Tuning a minibinder against a Streptomycetaceae transposase

An arginine stands out on one helix of this Streptomycetaceae transposase, a positive charge in a site otherwise lined largely with histidines, nonpolar side chains and acidic residues. Here a 63-residue minibinder aimed at that site is mutated step by step, with each trial compared against the running best. Every structure and binding effect described is computed, and none has been measured.

Target sequence: MTITDTTQTVYDRISPELKAQLISMIREDFWPELTDDQGERGIRQVTAFLAVAASTTERMTPSLRVDLFWHALVLHTRHYAELCDTLGGFIHHTPDRGSGHSPADGRVAMLRTAEMIRSAGFDVDPEFWPVNGAADCTQSYAGCSDSPVAK

Starting binder: GPEARRREMEKMLFFNGDTGKKISLADVMDMINSPDLDDYLAEEYGFEPDDIEIIKDFAAQFL

In silico complex, binder last:
């Protein structure tokens, strides 16, 4: 037994160099005011999302802000594949286009997802799960014409 | 609008860490139905087959 189990979180499996690249990519084109602290917290939120996604067959819907970080990871395809291998298999980024694509349905799905993450023992950062974050887009969330940080 | 959507896709750059090359999602989408896409990604950008699968999986949601 150990008093300090060094089991790495998904967050810790991402190198400092890759973390910096993800934050830079998001700040440059999608969220110009993103601070380094917000970047670190966003990475914590998306890695929690992926950890839970790896442990369930239930559909999960990220907020628009969390989805920015998921996009950034996928765009680094080799790193994303390697991360997914540590989670037991590839986690596809696909839109939830099956049913209930109204803005209200998207918000409900996102809030249910945040609750799944909290129930699994992860912190849910309210800045990254805003109640209006899914109300602007129910589609793939990346297919919405509005920026995830736009008002 | 379609032009705002395209500008957003132009900013989504798939990065090949081995070659340092980048291709935008917009450019991938221009070729999404081309039988030459896989060879183009491999030959011009150095993406491996697994990377190409990921690129196409992600791009499909923007159809």
């Amino acid at each position: 037994m150990t008093i300090t189990d060094t089991t790495q979180t998904v967050y810790d499996r991402i190198s400092p160099e890759l973390k910096a690249q993800l934050i830079s990519m998001i700040r440059e084109d999608f969220w110009p005011e993103l601070t380094d602290d917000q970047g670190e917290r966003g990475i914590r939120q998306v890695t929690a999302f992926l950890a839970v996604a790896a442990s369930t067959t239930e559909r999960m819907t990220p907020s628009l802000r969390v989805d920015l970080f998921w996009h950034a990871l996928v765009l680094h395809t080799r790193h994303y594949a390697e991360l997914c291998d540590t989670l037991g298999g590839f986690i596809h980024h696909t839109p939830d286009r099956g049913s209930g694509h109204s803005p209200a349905d998207g918000r409900v799905a996102m809030l249910r997802t945040a609750e799944m993450i909290r129930s699994a023992g992860f912190d849910v950062d309210p800045e990254f799960w805003p109640v209006n974050g899914a109300a602007d887009c129910t589609q793939s969330y990346a297919g919405c014409s509005d920026s995830p940080v736009a008002k | 609008g379609p032009e705002a959507r395209r500008r957003e896709m132009e900013k989504m750059l798939f990065f090949n860490g081995d070659t340092g090359k980048k291709i935008s999602l917009a450019d991938v989408m221009d070729m999404i139905n081309s039988p030459d896409l896989d060879d183009y990604l491999a030959e011009e950008y150095g993406f491996e087959p697994d990377d190409i699968e990921i690129i196409k999986d992600f791009a499909a949601q923007f159809l």

What does D51Y do in the binder's fourth helix? Result: it ranks far lower than the starting design. Asp51 rests against target Thr77 and hydrogen bonds to it, while engaging target Arg78 through a salt bridge and a hydrogen bond to its backbone. The tyrosine variant has no reliable modelled pose, probably because a bulky, neutral ring cannot replace a compact carboxylate in that network.

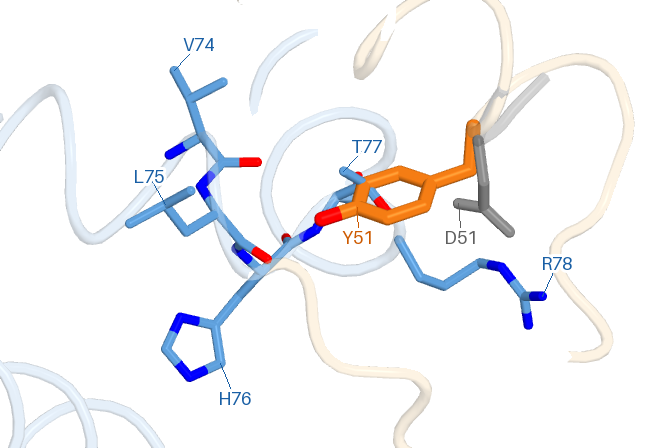
D51Y laid onto the earlier pose near target Thr77 and Arg78, with the old side chain gray, the new one orange and target residues blue. These views use one predicted model apiece and draw its polar contacts as dashes; the text counts only contacts that most of the models share.

How does D18W fare in a binder loop? Result: predicted affinity decreases sharply. Asp18 also forms a salt bridge with target Arg78, and with tryptophan the binder cannot be placed with confidence. Losing this charge pair is a plausible cause.

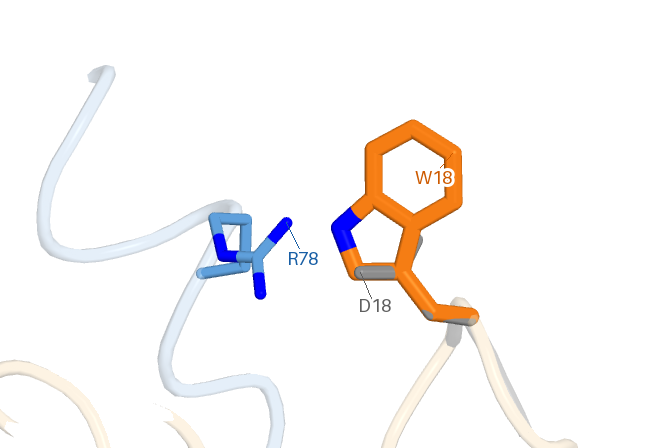
D18W laid onto the earlier pose beside target Arg78.

What happens with F58L, in the fourth helix? Result: the variant is predicted to bind much more weakly. Phe58 nestles against target His71, Val74 and His93, whereas the leucine variant finds no convincing position. Leucine is still hydrophobic, so the size or flat face of the ring seems to matter.

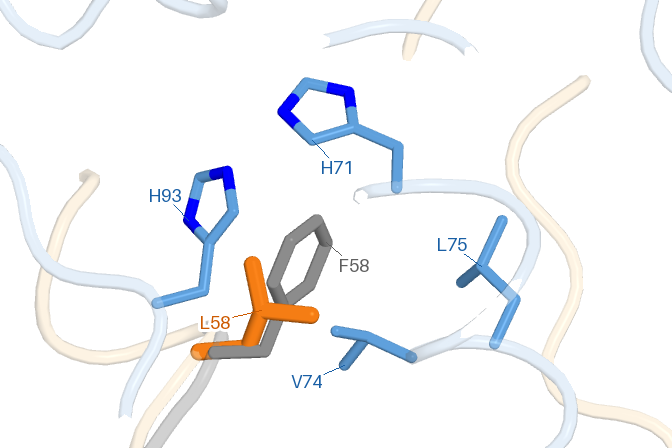
F58L laid onto the earlier pose among target His71, Val74, Leu75 and His93.

What about I54M, a turn earlier on that helix? Result: it is far inferior by the score. Ile54 sits against target Thr77, Ala81 and Phe90, and methionine leaves the binding mode uncertain. A longer, more flexible side chain may fit this patch poorly despite its similar nonpolar character.

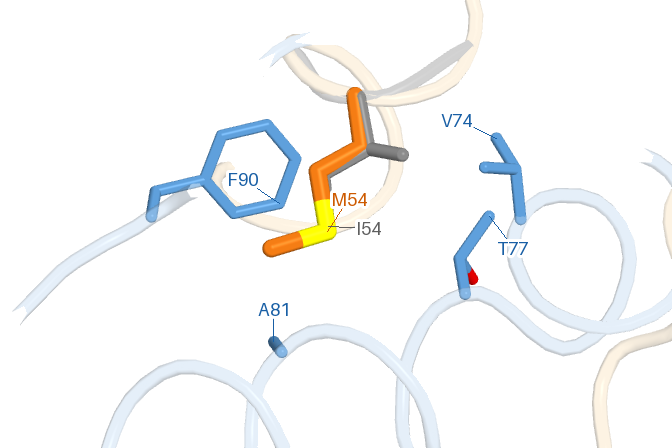
I54M laid onto the earlier pose near target Thr77, Ala81 and Phe90.

How does the binder's first helix respond to K11T? Result: the design ranks much lower. Lys11 lies against target Asp29 and Phe30, and no trustworthy complex emerges with threonine. The short, branched side chain may lack the reach, and it is also less suited to a helix.

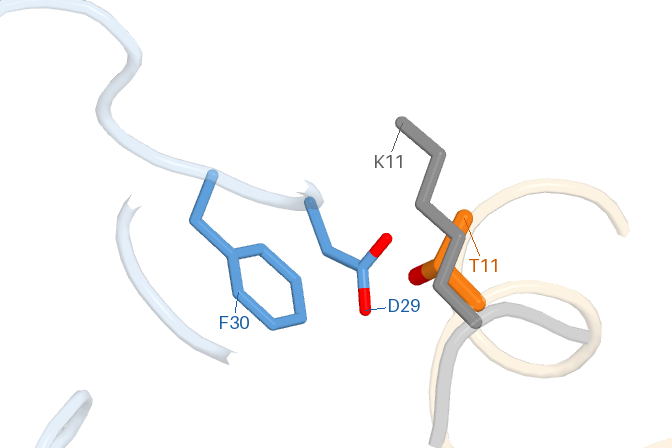
K11T beside target Asp29 and Phe30.

Back in the fourth helix, what does F58T do? Result: predicted affinity decreases steeply. The phenyl ring that met target His71, Val74 and His93 gives way to a small polar group, and the pose becomes unreliable. Together with the leucine trial, this suggests a need for a large aromatic surface.

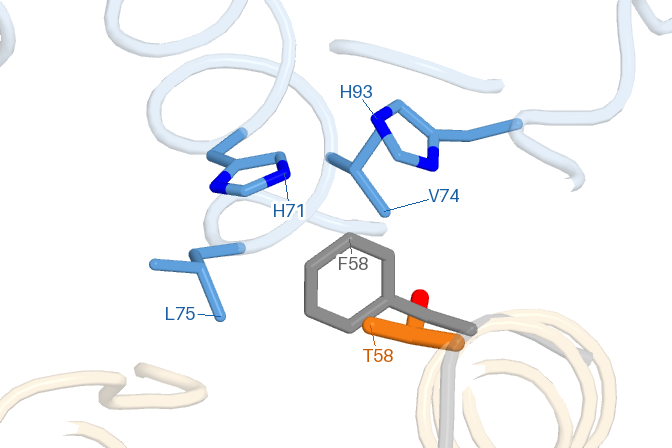
F58T laid onto the earlier pose among target His71, Val74, Leu75 and His93.

Where does I54S land? Result: it ranks far below the starting design, which is still the running best. No dependable pose shows what serine does in place of isoleucine's packing with target Thr77, Ala81 and Phe90. It is probably too small and polar to cover that surface.

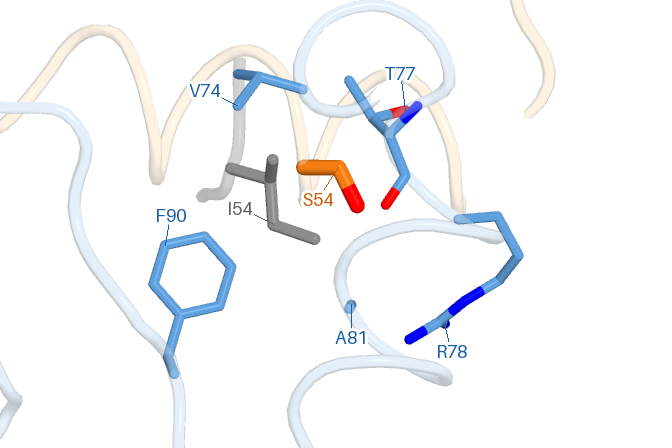
I54S near target Thr77, Ala81 and Phe90.

What comes of D50E, also in the fourth helix? Result: it ranks higher and becomes the running best. Asp50 has no consistent contact with the target, while Glu50, longer by a methylene, just grazes target Ala81. So faint a contact hardly explains the gain, though glutamate's greater preference for helices may contribute.

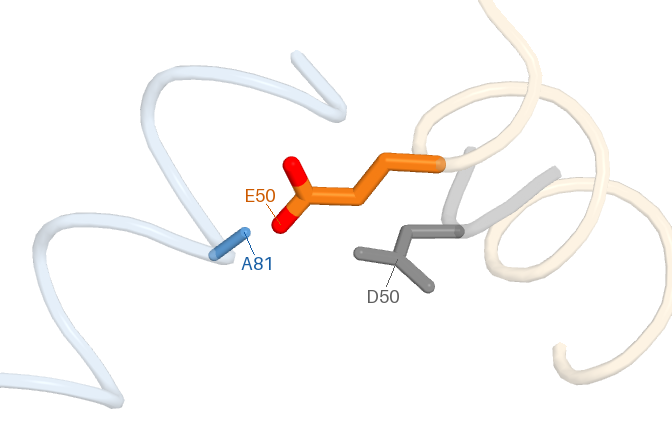
D50E beside target Ala81.

With Glu50 carried forward, how does Q61L fare near the end of that helix? Result: the variant is predicted to bind far more weakly. Gln61 hydrogen bonds to both the backbone and side chain of target His93, and the leucine variant cannot be positioned reliably. Leucine's side chain cannot form those bonds, which may account for part of the loss.

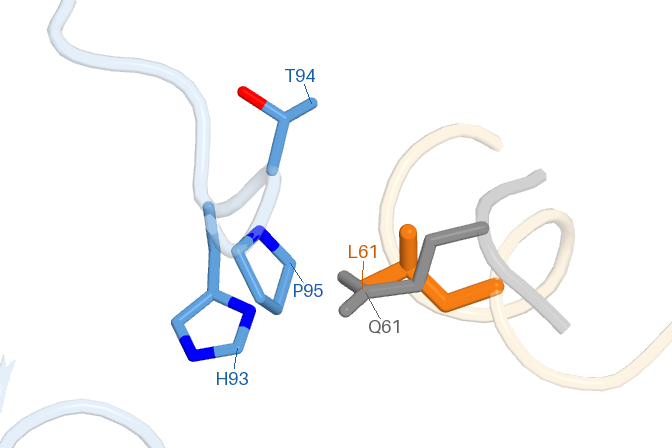
Q61L near target His93, Thr94 and Pro95.

What does I54V change? Result: predicted affinity increases, and the mutation joins D50E in the running best. Valine keeps isoleucine's packing against target Thr77 and Phe90 but gives up Ala81, while binder Asp57 gains contact with Phe90. Unlike methionine or serine, valine preserves a nonpolar shape branched close to the backbone, and its smaller size may let the helix settle more snugly.

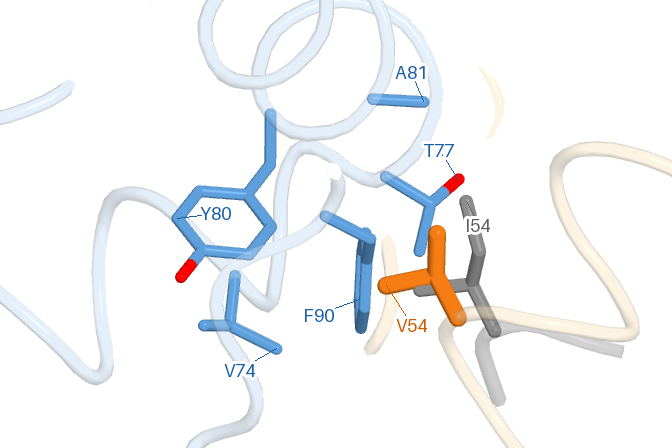
I54V among target Val74, Thr77, Tyr80, Ala81 and Phe90.

How does L13R play out in the binder's first strand? Result: it is predicted to bind more tightly and is carried forward too. Leu13 only brushes target Met25 and Leu75, whereas Arg13 forms a salt bridge with target Asp29. Trading marginal nonpolar contact for a charge pair is the likely benefit.

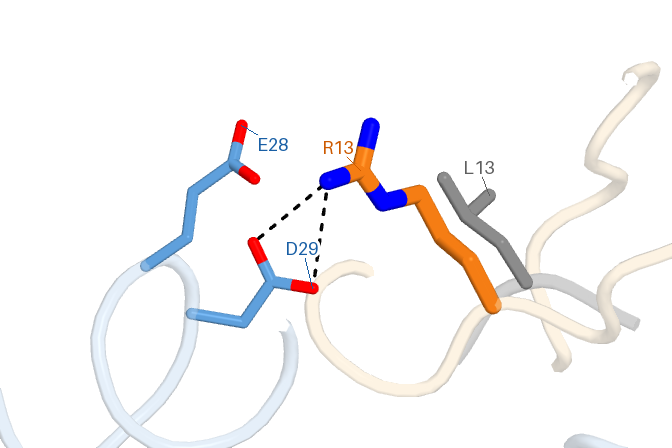
L13R beside target Glu28 and Asp29.

What if that position now takes R13M? Result: the variant is inferior by the score, so Arg13 stays. The salt bridge to target Asp29 disappears, and methionine skims target Met25 and Leu75 much as leucine did. This supports the idea that the charge matters, and that a long side chain alone is not enough.

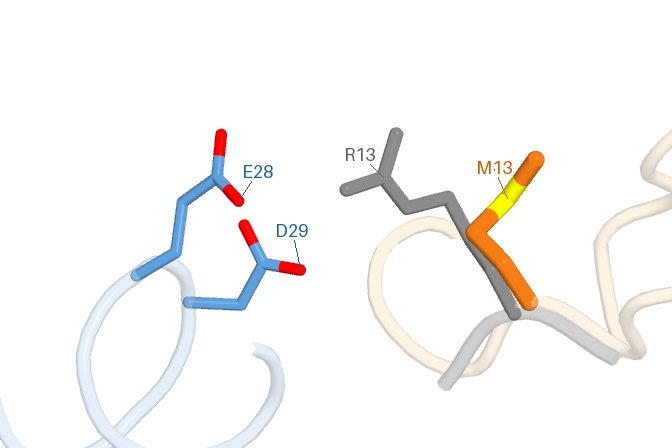
R13M beside target Glu28 and Asp29.

How does Q61L behave now that the binder also carries Val54 and Arg13? Result: it ranks lower than the running best. This time there is a pose to inspect. Glutamine's hydrogen bonds to target His93 are gone, and Leu61 lies along target His93, Thr94 and Pro95, with a backbone hydrogen bond to Arg97. Binder Ile55 also picks up target Thr77. These additions apparently fall short of replacing what glutamine supplies.

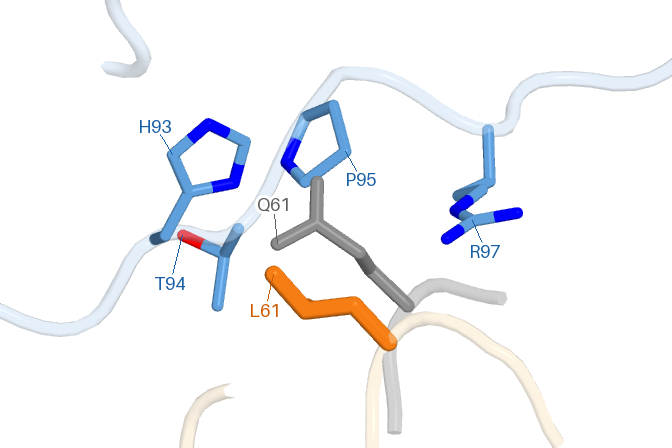
Q61L near target His93, Thr94, Pro95 and Arg97.

What is the effect of E8T in the first helix? Result: predicted affinity is essentially unchanged, and Glu8 is retained. Glutamate scarcely reaches target Gly143, while threonine leans on target Pro148. Neither contact appears to offer an advantage over the other.

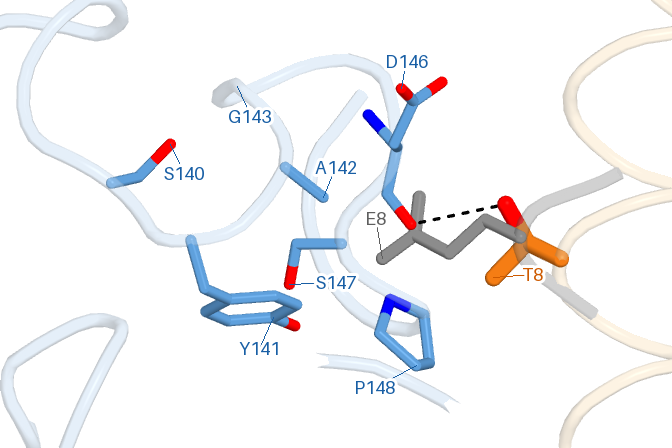
E8T near a target stretch that includes Gly143 and Pro148.

How does the first strand take F15Y? Result: the variant ranks about level with the running best, which keeps Phe15. Both residues form a backbone-to-backbone hydrogen bond with target Leu75 and pack against target His76. The added hydroxyl seems to matter little when the ring and main chain do the work.

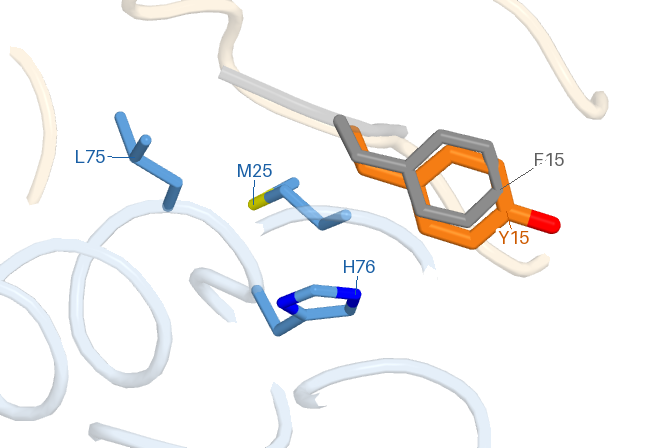
F15Y among target Met25, Leu75 and His76.

What follows from K11Q in the first helix? Result: the two designs are comparable by the score, so Lys11 remains. Glutamine maintains lysine's contact with target Phe30, and binder Met12 gains one with target His71. Set against the threonine trial, made on the starting design, this suggests that length or helix compatibility matters more here than positive charge.

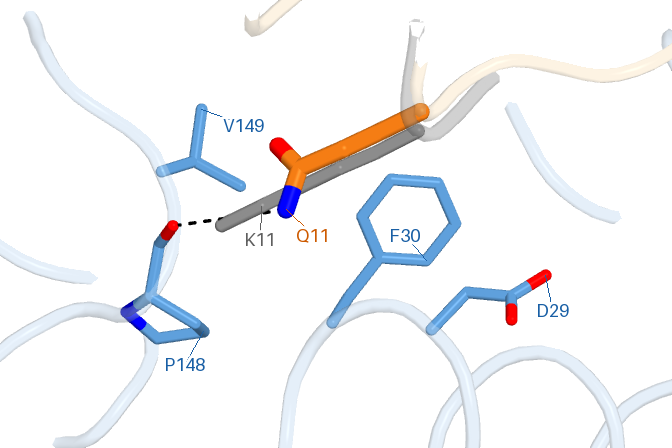
K11Q near target Asp29, Phe30, Pro148 and Val149.

Where does Q61F leave the design? Result: it is predicted to bind about as tightly as the running best, and Gln61 stays. Phenylalanine gives up the hydrogen bonds to target His93 and spreads across His93, Thr94 and Pro95. Leucine touches those same residues yet ranks lower, so the contacts alone do not explain the difference. A broad ring may compensate more fully.

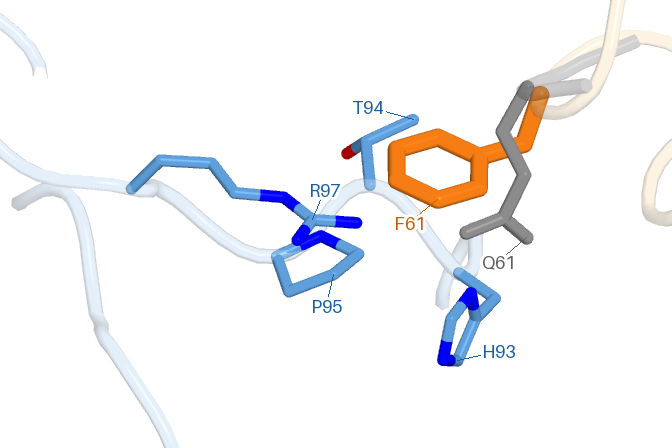
Q61F near target His93, Thr94, Pro95 and Arg97.

The best design overall combines D50E, I54V and L13R. It ranks far higher than the starting binder, and its interface is predicted with confidence.

Final binder: GPEARRREMEKMRFFNGDTGKKISLADVMDMINSPDLDDYLAEEYGFEPEDIEVIKDFAAQFL

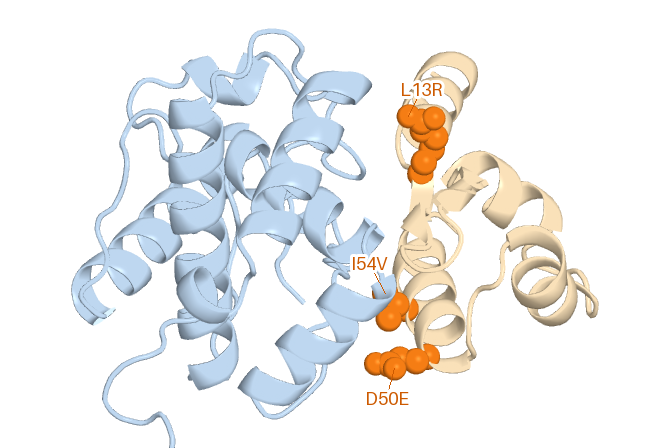
The final complex, with the target pale blue, the binder pale orange and the side chains changed by L13R, D50E and I54V as orange spheres.

Against this target, the predictions favor carboxylates around its Arg78. Binder Asp18 and Asp51 supply the salt bridges, with Asp51 also hydrogen bonding to target Thr77. Along the binder's fourth helix, they favor a compact, branched nonpolar residue at position 54, valine ahead of isoleucine, and phenylalanine at 58 against target His71, Val74 and His93. Glutamate is preferred to aspartate at binder position 50, where it ends up against target Ala81 despite the nearby like charge of Asp85. Binder position 61 can meet target His93 with either glutamine's hydrogen bonds or phenylalanine's ring.

Earlier in the binder chain, the predictions favor arginine at 13 to pair with target Asp29. They accept lysine or glutamine at 11 against target Phe30, and phenylalanine or tyrosine at 15, whose backbone pairs with target Leu75. Binder Met12, Phe14, Glu48 and Asp57 also line the interface, though no trial tests them. The binder changes to avoid, by these predictions, are bulky aromatics at 18 or 51, methionine or serine at 54, leucine or threonine at 58, threonine at 11, leucine at 61, and a nonpolar replacement for the charge at 13.